# A minibinder on the helix and strand edge of a TraK domain

The starting design was a 66-residue minibinder that laid a helix against a helix of its target and paired a strand with one of the target's strands. The target was a TraK domain-containing protein from Enterobacteriaceae, possibly just one domain of it.

Target sequence: RHWETAQAYEKLLIALNRAVLTDTIPDGYGEGKPLADGINVPGGFSATPQKAWSGDKLRVDSYELRNANTWGVALREQDFWKPGVRAVMFDSNAQTLMGGGRLTVTVIRENGEGTDGQR

Starting binder: SLEEEAEETIKRIKKYLEEEEKENPDVKKLPPSLVIPLESAAGDFYVSISFDEKGRLIIFPEKKKN

Predicted complex (target, then binder):
Amino acid sequence: RHWETAQAYEKLLIALNRAVLTDTIPDGYGEGKPLADGINVPGGFSATPQKAWSGDKLRVDSYELRNANTWGVALREQDFWKPGVRAVMFDSNAQTLMGGGRLTVTVIRENGEGTDGQR
Amino acid sequence: SLEEEAEETIKRIKKYLEEEEKENPDVKKLPPSLVIPLESAAGDFYVSISFDEKGRLIIFPEKKKN
Repeated sequence: RHWETAQAYEKLLIALNRAVLTDTIPDGYGEGKPLADGINVPGGFSATPQKAWSGDKLRVDSYELRNANTWGVALREQDFWKPGVRAVMFDSNAQTLMGGGRLTVTVIRENGEGTDGQR
Repeated sequence: SLEEEAEETIKRIKKYLEEEEKENPDVKKLPPSLVIPLESAAGDFYVSISFDEKGRLIIFPEKKKN
């Protein structure tokens, strides 16, 4: 498993998240539409697709979550993990999203390319 | 061991972030909270990366739950 020990892998994930924060498309990536069901949406939340970038091996999907409940909900990045997800980023370090609050969640995941990913 | 793999991963990430911070003074554009799930021969783990209110790096591993 080259990904677990490859130094370029961690750099790539961090660089992609930084690029999202600065709204700067990385070389080799093209714009697209975020996956419609790309994240698990907590009960009483809505998710609005924001941006998607697709490269050769990875894609980035960003969503704005809104907590439509009247109470706060604790969120952890691990709650948005699925098979194929390689990183999850929040635009806030708050542990609880208040009622009516918003949070941008960015997910880096496998793009489905990489013909030997089924090993 | 899992602890050794996690520590090596954290060292690489710290070094990278320090180098990027030197070249990118707009460090506040880094994610306030980022979690990377990793797989290794010694087991699976998460690496949590965040920055405190003074911009200091907080990084630690966490085991995945079954």

On the binder's helix, I13, Y16 and L17 gathered around target I14, flanked by salt bridges from R12 to target E10 and from E20 to target R18. A loop passed target L21 and M89 and led into the first strand, where S33 and V35 made backbone hydrogen bonds with target F90 and V88.

Every structure and binding outcome here was predicted by computation, not measured. Each variant was built on the incumbent, meaning the best design up to that point. Residues belong to the binder unless marked as the target's.

## The helix, the loop and the adjoining strand

The first variant was Y16F+E20N+S33E. Y16 had rested on target K11 and I14, E20 had paired with target R18, and S33 had hydrogen-bonded to target E77 and F90. The combination weakened predicted binding and gave no reliable pose. Plausible causes were the loss of E20's charge and a new acid beside target E77, though neither was tested separately.

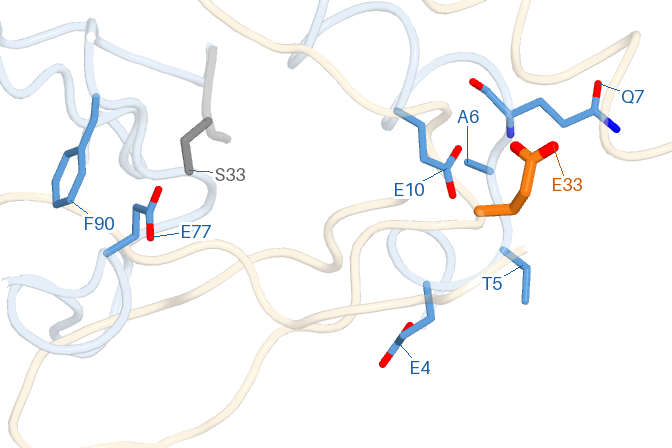
S33E overlaid on the earlier pose near target E10, E77 and F90, with the old side chain gray, the new one orange and target residues blue. Throughout, dashed lines are the polar contacts of just the one model drawn; the text counts only contacts that most of the models share.

P32F replaced a loop proline that lay against target D91 and S92. Once it was made, the binder was predicted to grip more tightly than the incumbent. F32 settled on target L21 and M89, probably giving this hydrophobic patch better cover. V27 also reached target R18, while several contacts lapsed, including E62's salt bridge to target R76. The P32F design became the incumbent.

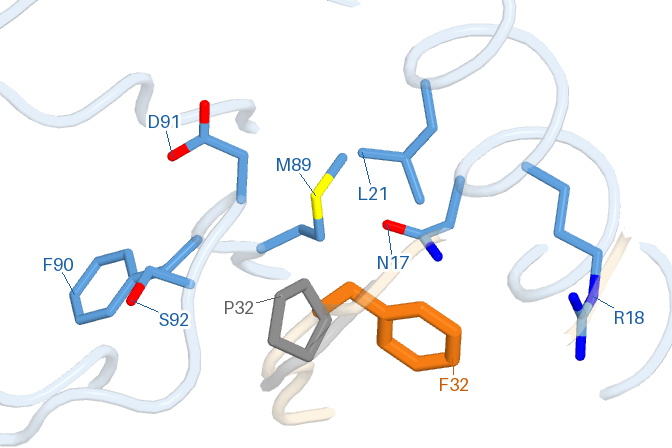
P32F among target L21, M89, D91 and S92.

In R12Y+I13Y+E39D, R12 had bridged to target E10, I13 had sat on target E10 and I14, and E39 had grazed target R1. For predicted binding, the set was highly detrimental. No dependable pose emerged, but losing a salt bridge while crowding two large rings between the helices could explain the result.

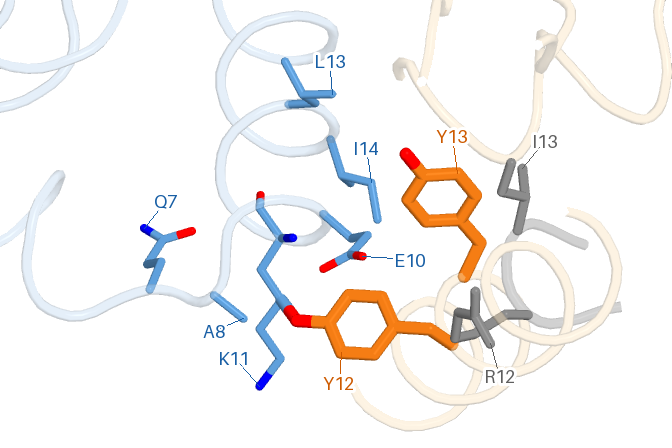
R12Y and I13Y facing target Q7, E10, K11 and I14.

T9V+L30N+F32I altered a marginal contact with target E10, L30's contact with target L21, and F32's with target L21 and M89. Against the incumbent, it was computed to be about equivalent. N30 made a backbone-mediated hydrogen bond to target R18, and I32 moved to target I14, N17 and R18. These gains may have been offset at the strand, where S33 lost its hydrogen bonds and L34 left target M89.

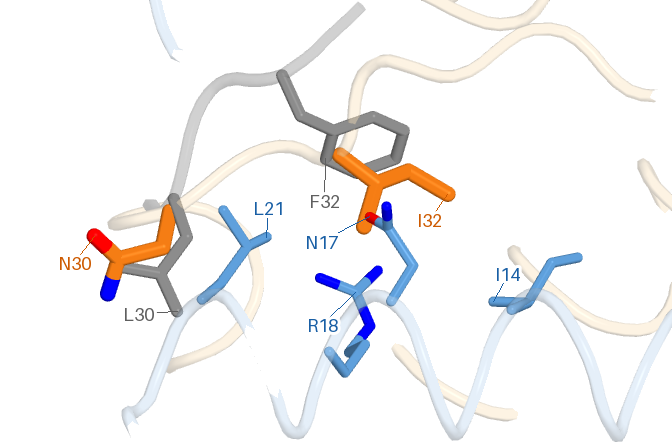
F32I and L30N by target I14, N17, R18 and L21, with the old binder overlaid on the new pose.

Y16E+L17M+F32L changed the tyrosine on target K11 and I14, a leucine skimming target I14 and R18, and the phenylalanine on target L21 and M89. This sequence bound far more loosely in the prediction, with no trustworthy pose. A charge against hydrophobic target I14 was a reasonable suspect, although the other mutations could have contributed.

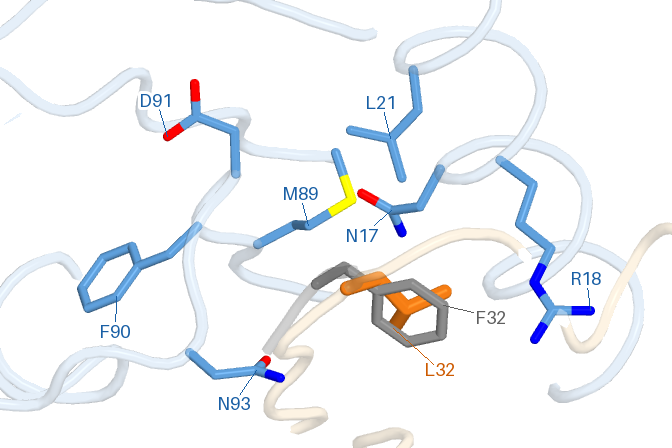
F32L near target N17, L21 and M89.

Y16V swapped that same tyrosine on target K11 and I14 for a small branched residue. It yielded a binder expected to grip about as firmly as the incumbent. Valine kept both contacts, suggesting that the ring was dispensable.

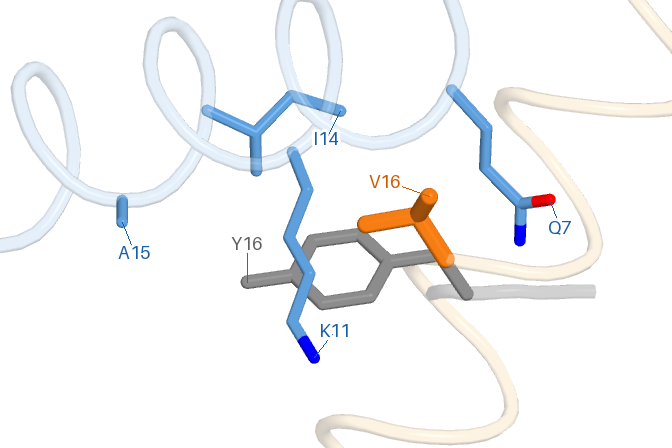
Y16V opposite target K11 and I14.

## The first and second strands

In A6I+V35R+S50D, A6 had made no lasting contact, V35 had leaned on target E77 while pairing with target V88, and S50 had brushed target N93. The mutations greatly weakened modelled binding, and the binder could not be placed with confidence. Arginine might look suited to target E77, but it replaced a strand-favoring valine in the middle of the pairing, which may have cost more than its charge offered.

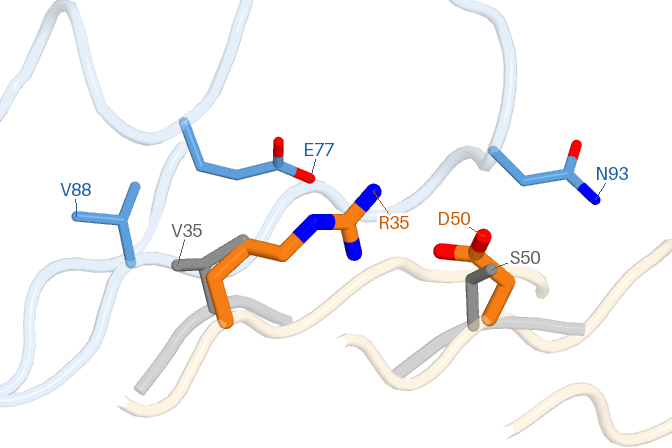
V35R and S50D with target E77, V88 and N93.

F51Y added a hydroxyl to a residue that had a backbone-mediated hydrogen bond with target N93. With it in place, the predicted grip was about as tight as the incumbent's. Y51 kept that bond and added one to target R18. Such polar contacts often gain little because they replace bonds to water.

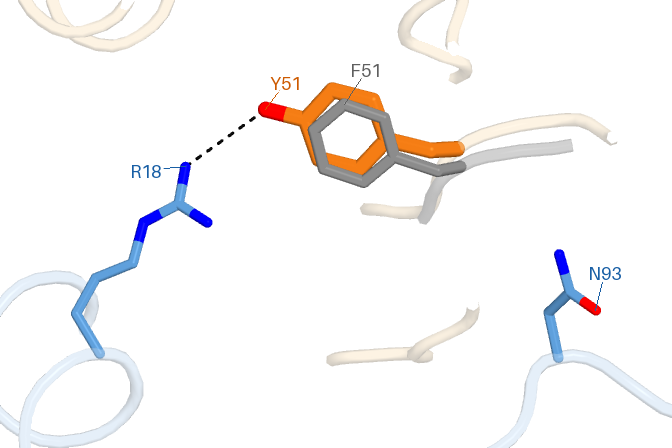
F51Y beside target R18 and N93.

E39A+I49W+S50Q changed residues in only glancing contact with target R1, I14 and N93, respectively. As far as computed binding went, it was severely detrimental. Those faint contacts did not explain the loss, and there was no reliable new pose. Tryptophan may have been too bulky for the binder's own packing.

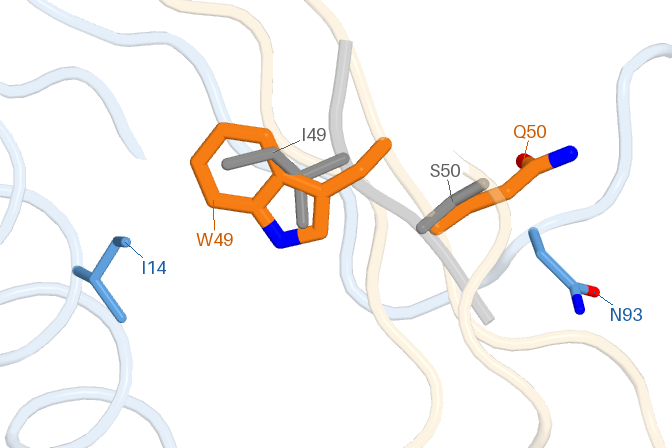
I49W and S50Q near target I14 and N93.

## Side chains facing target I14, L21, E77 and Q78

Y16I replaced the ring lying over target K11 and I14. Compared with the incumbent, predicted binding was equivalent. I16 held both contacts and also reached target E10, while F32 slipped off target M89. An aliphatic side chain again seemed sufficient.

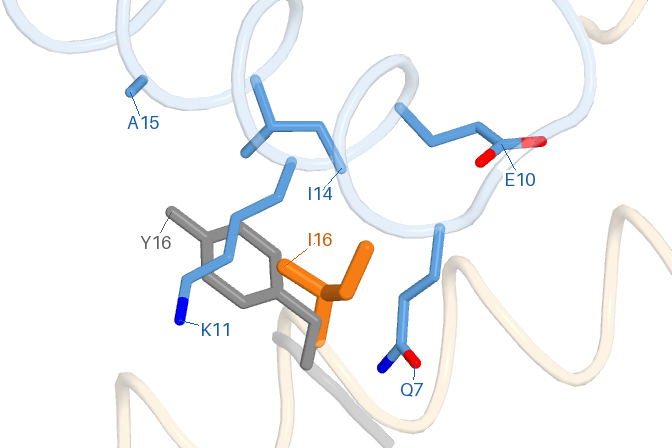
Y16I alongside target E10, K11 and I14.

F32M put a flexible side chain in place of the ring on target L21 and M89. The sequence was modelled as binding with essentially unchanged tightness. M32 retained only target L21, hinting that the contact with target M89 was optional.

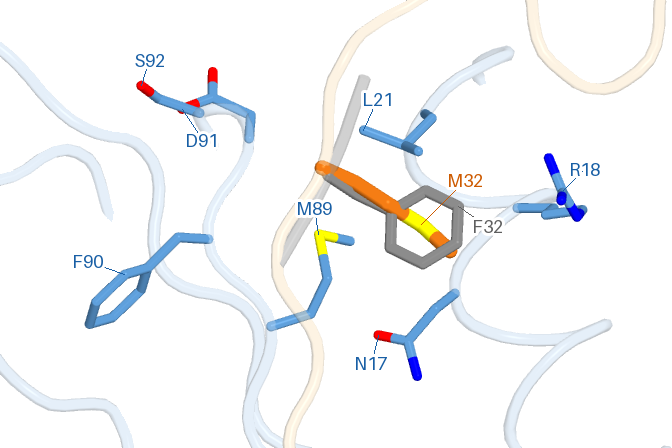
F32M with target R18, L21 and M89.

In L17M+V35I+E53Q, L17 had lightly touched target I14 and R18, V35 had engaged target E77 and V88, and E53 had just reached target N93. The resulting binder was predicted to grip less firmly than the incumbent. M17 rested on target I14, and I35 and Q53 kept their predecessors' partners, so the contacts left the decline unexplained.

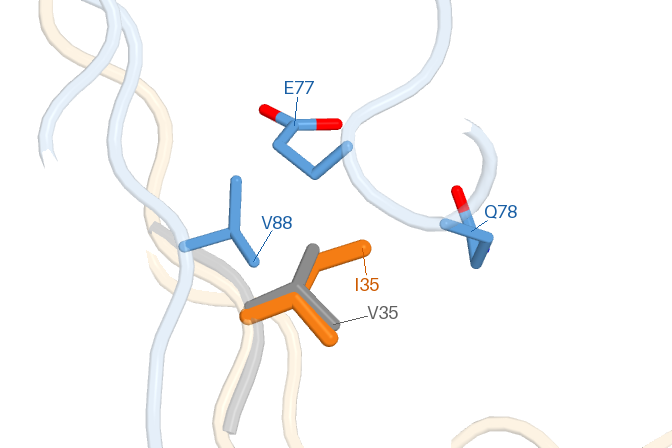
V35I next to target E77, Q78 and V88.

E62T shortened a third-strand residue that had hydrogen-bonded to target Q78. It left predicted binding about unchanged. T62 had no persistent contact with the target, so that bond probably contributed little.

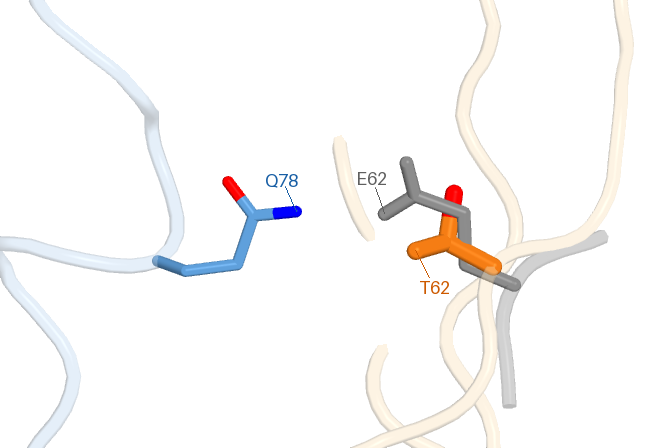
E62T and target Q78.

F32Y added a hydroxyl to the ring covering target L21 and M89. After this change, the binder was expected to hold about as tightly as the incumbent. Y32 preserved both contacts and also met target N17. The position apparently accepted several large side chains with ample nonpolar surface.

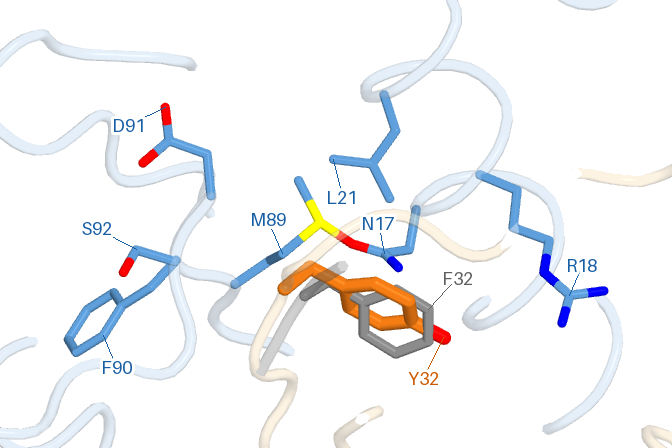
F32Y among target N17, L21 and M89.

Y16F removed the hydroxyl from the tyrosine against target K11 and I14. For computed binding, it was neutral. F16 kept both partners, although V27 lost touch with target R18. This suggested that E20N or S33E lay behind the first variant's decline, with the caveat that the earlier design lacked P32F.

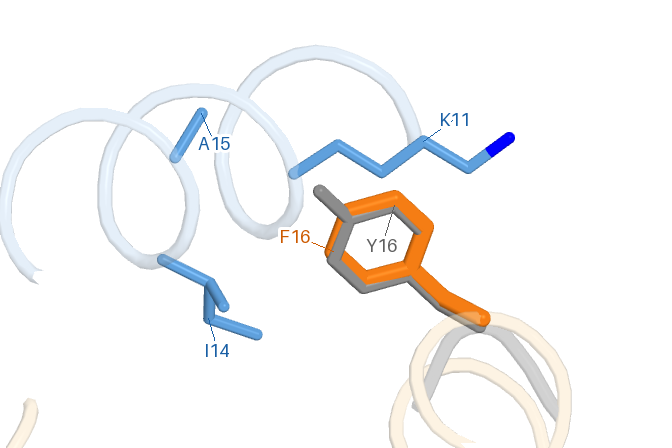
Y16F facing target K11, I14 and A15.

L17I reshaped a side chain at the fringe of target I14 and R18. Set against the incumbent, it came out equivalent in the prediction. I17 sat on target I14, and E21 formed a salt bridge with target R18, but neither seemed to add much. The incumbent still carried only P32F.

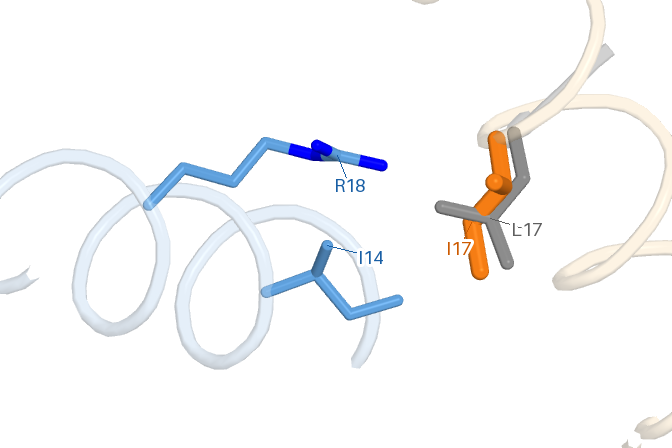
L17I near target I14 and R18.

## The helix face and the strands by target R86 and N93

Y16V+P37L+F51Y changed the tyrosine on target K11 and I14, a first-strand proline against target W81 and R86, and the phenylalanine hydrogen-bonded to target N93. This sequence was predicted to bind far more tightly and became the incumbent.

V16 and Y51 made the same contacts as in their single variants. L37 stayed against target W81 and R86, paired its backbone with that of target R86, and gained a backbone-mediated hydrogen bond with target Y9. Elsewhere, V27 reached target L21, V35 reached target W81, and F32 hydrogen-bonded to target N93 while leaving target M89. E20 lost its salt bridge.

Proline has no backbone NH to donate, so replacing it plausibly let the strand pairing extend. Y16V and F51Y had each been neutral alone, which fitted that reading. However, P37L was never tried by itself, and the gain may have depended on the combination.

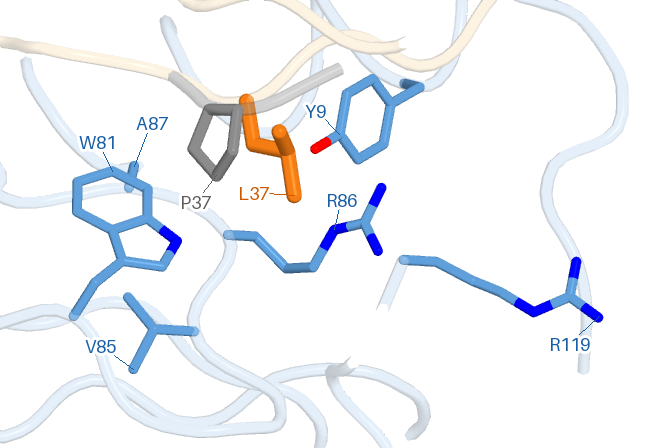
P37L surrounded by target Y9, W81, R86 and A87.

## The interface as a whole

The best design overall was Y16V+P32F+P37L+F51Y, which had a confidently modelled interface and was predicted to bind far better than the start.

Final binder: SLEEEAEETIKRIKKVLEEEEKENPDVKKLPFSLVILLESAAGDFYVSISYDEKGRLIIFPEKKKN

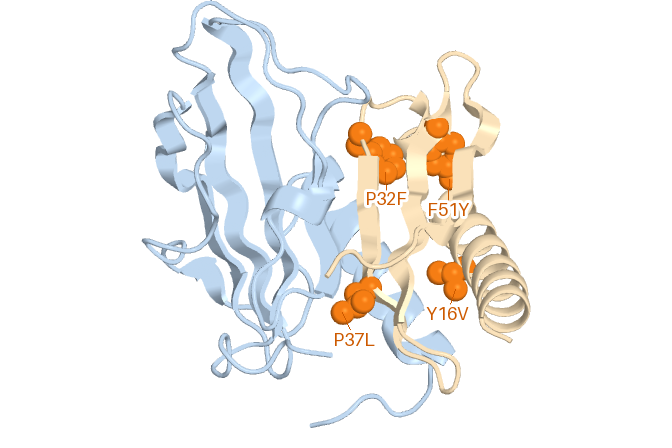
The whole final complex, with the target pale blue, the binder pale orange and side chains that differ from the start as orange spheres.

The predictions favored a binder strand paired along target F90, V88 and R86 through positions 33, 35 and 37. In the best design, these were a small polar serine by target E77, a valine, and a leucine offering both a backbone NH and nonpolar contact with target W81. Between them, L34 and I36 covered target M89 and L13.

They also favored a large, mostly nonpolar residue at position 32 over target L21, where phenylalanine, tyrosine and methionine served similarly. Around target I14 they favored hydrophobic side chains, accepting tyrosine, phenylalanine, valine or isoleucine at 16 and leucine or isoleucine at 17. R12 remained paired with target E10, whereas adding or removing peripheral hydrogen bonds made little difference.

The things to avoid were less certain, because every predicted loss involved several mutations. The likely liabilities were acids at 16 or 33, loss of the charge at 12 or 20, bulky aromatics at 12, 13 or 49, and replacement of V35.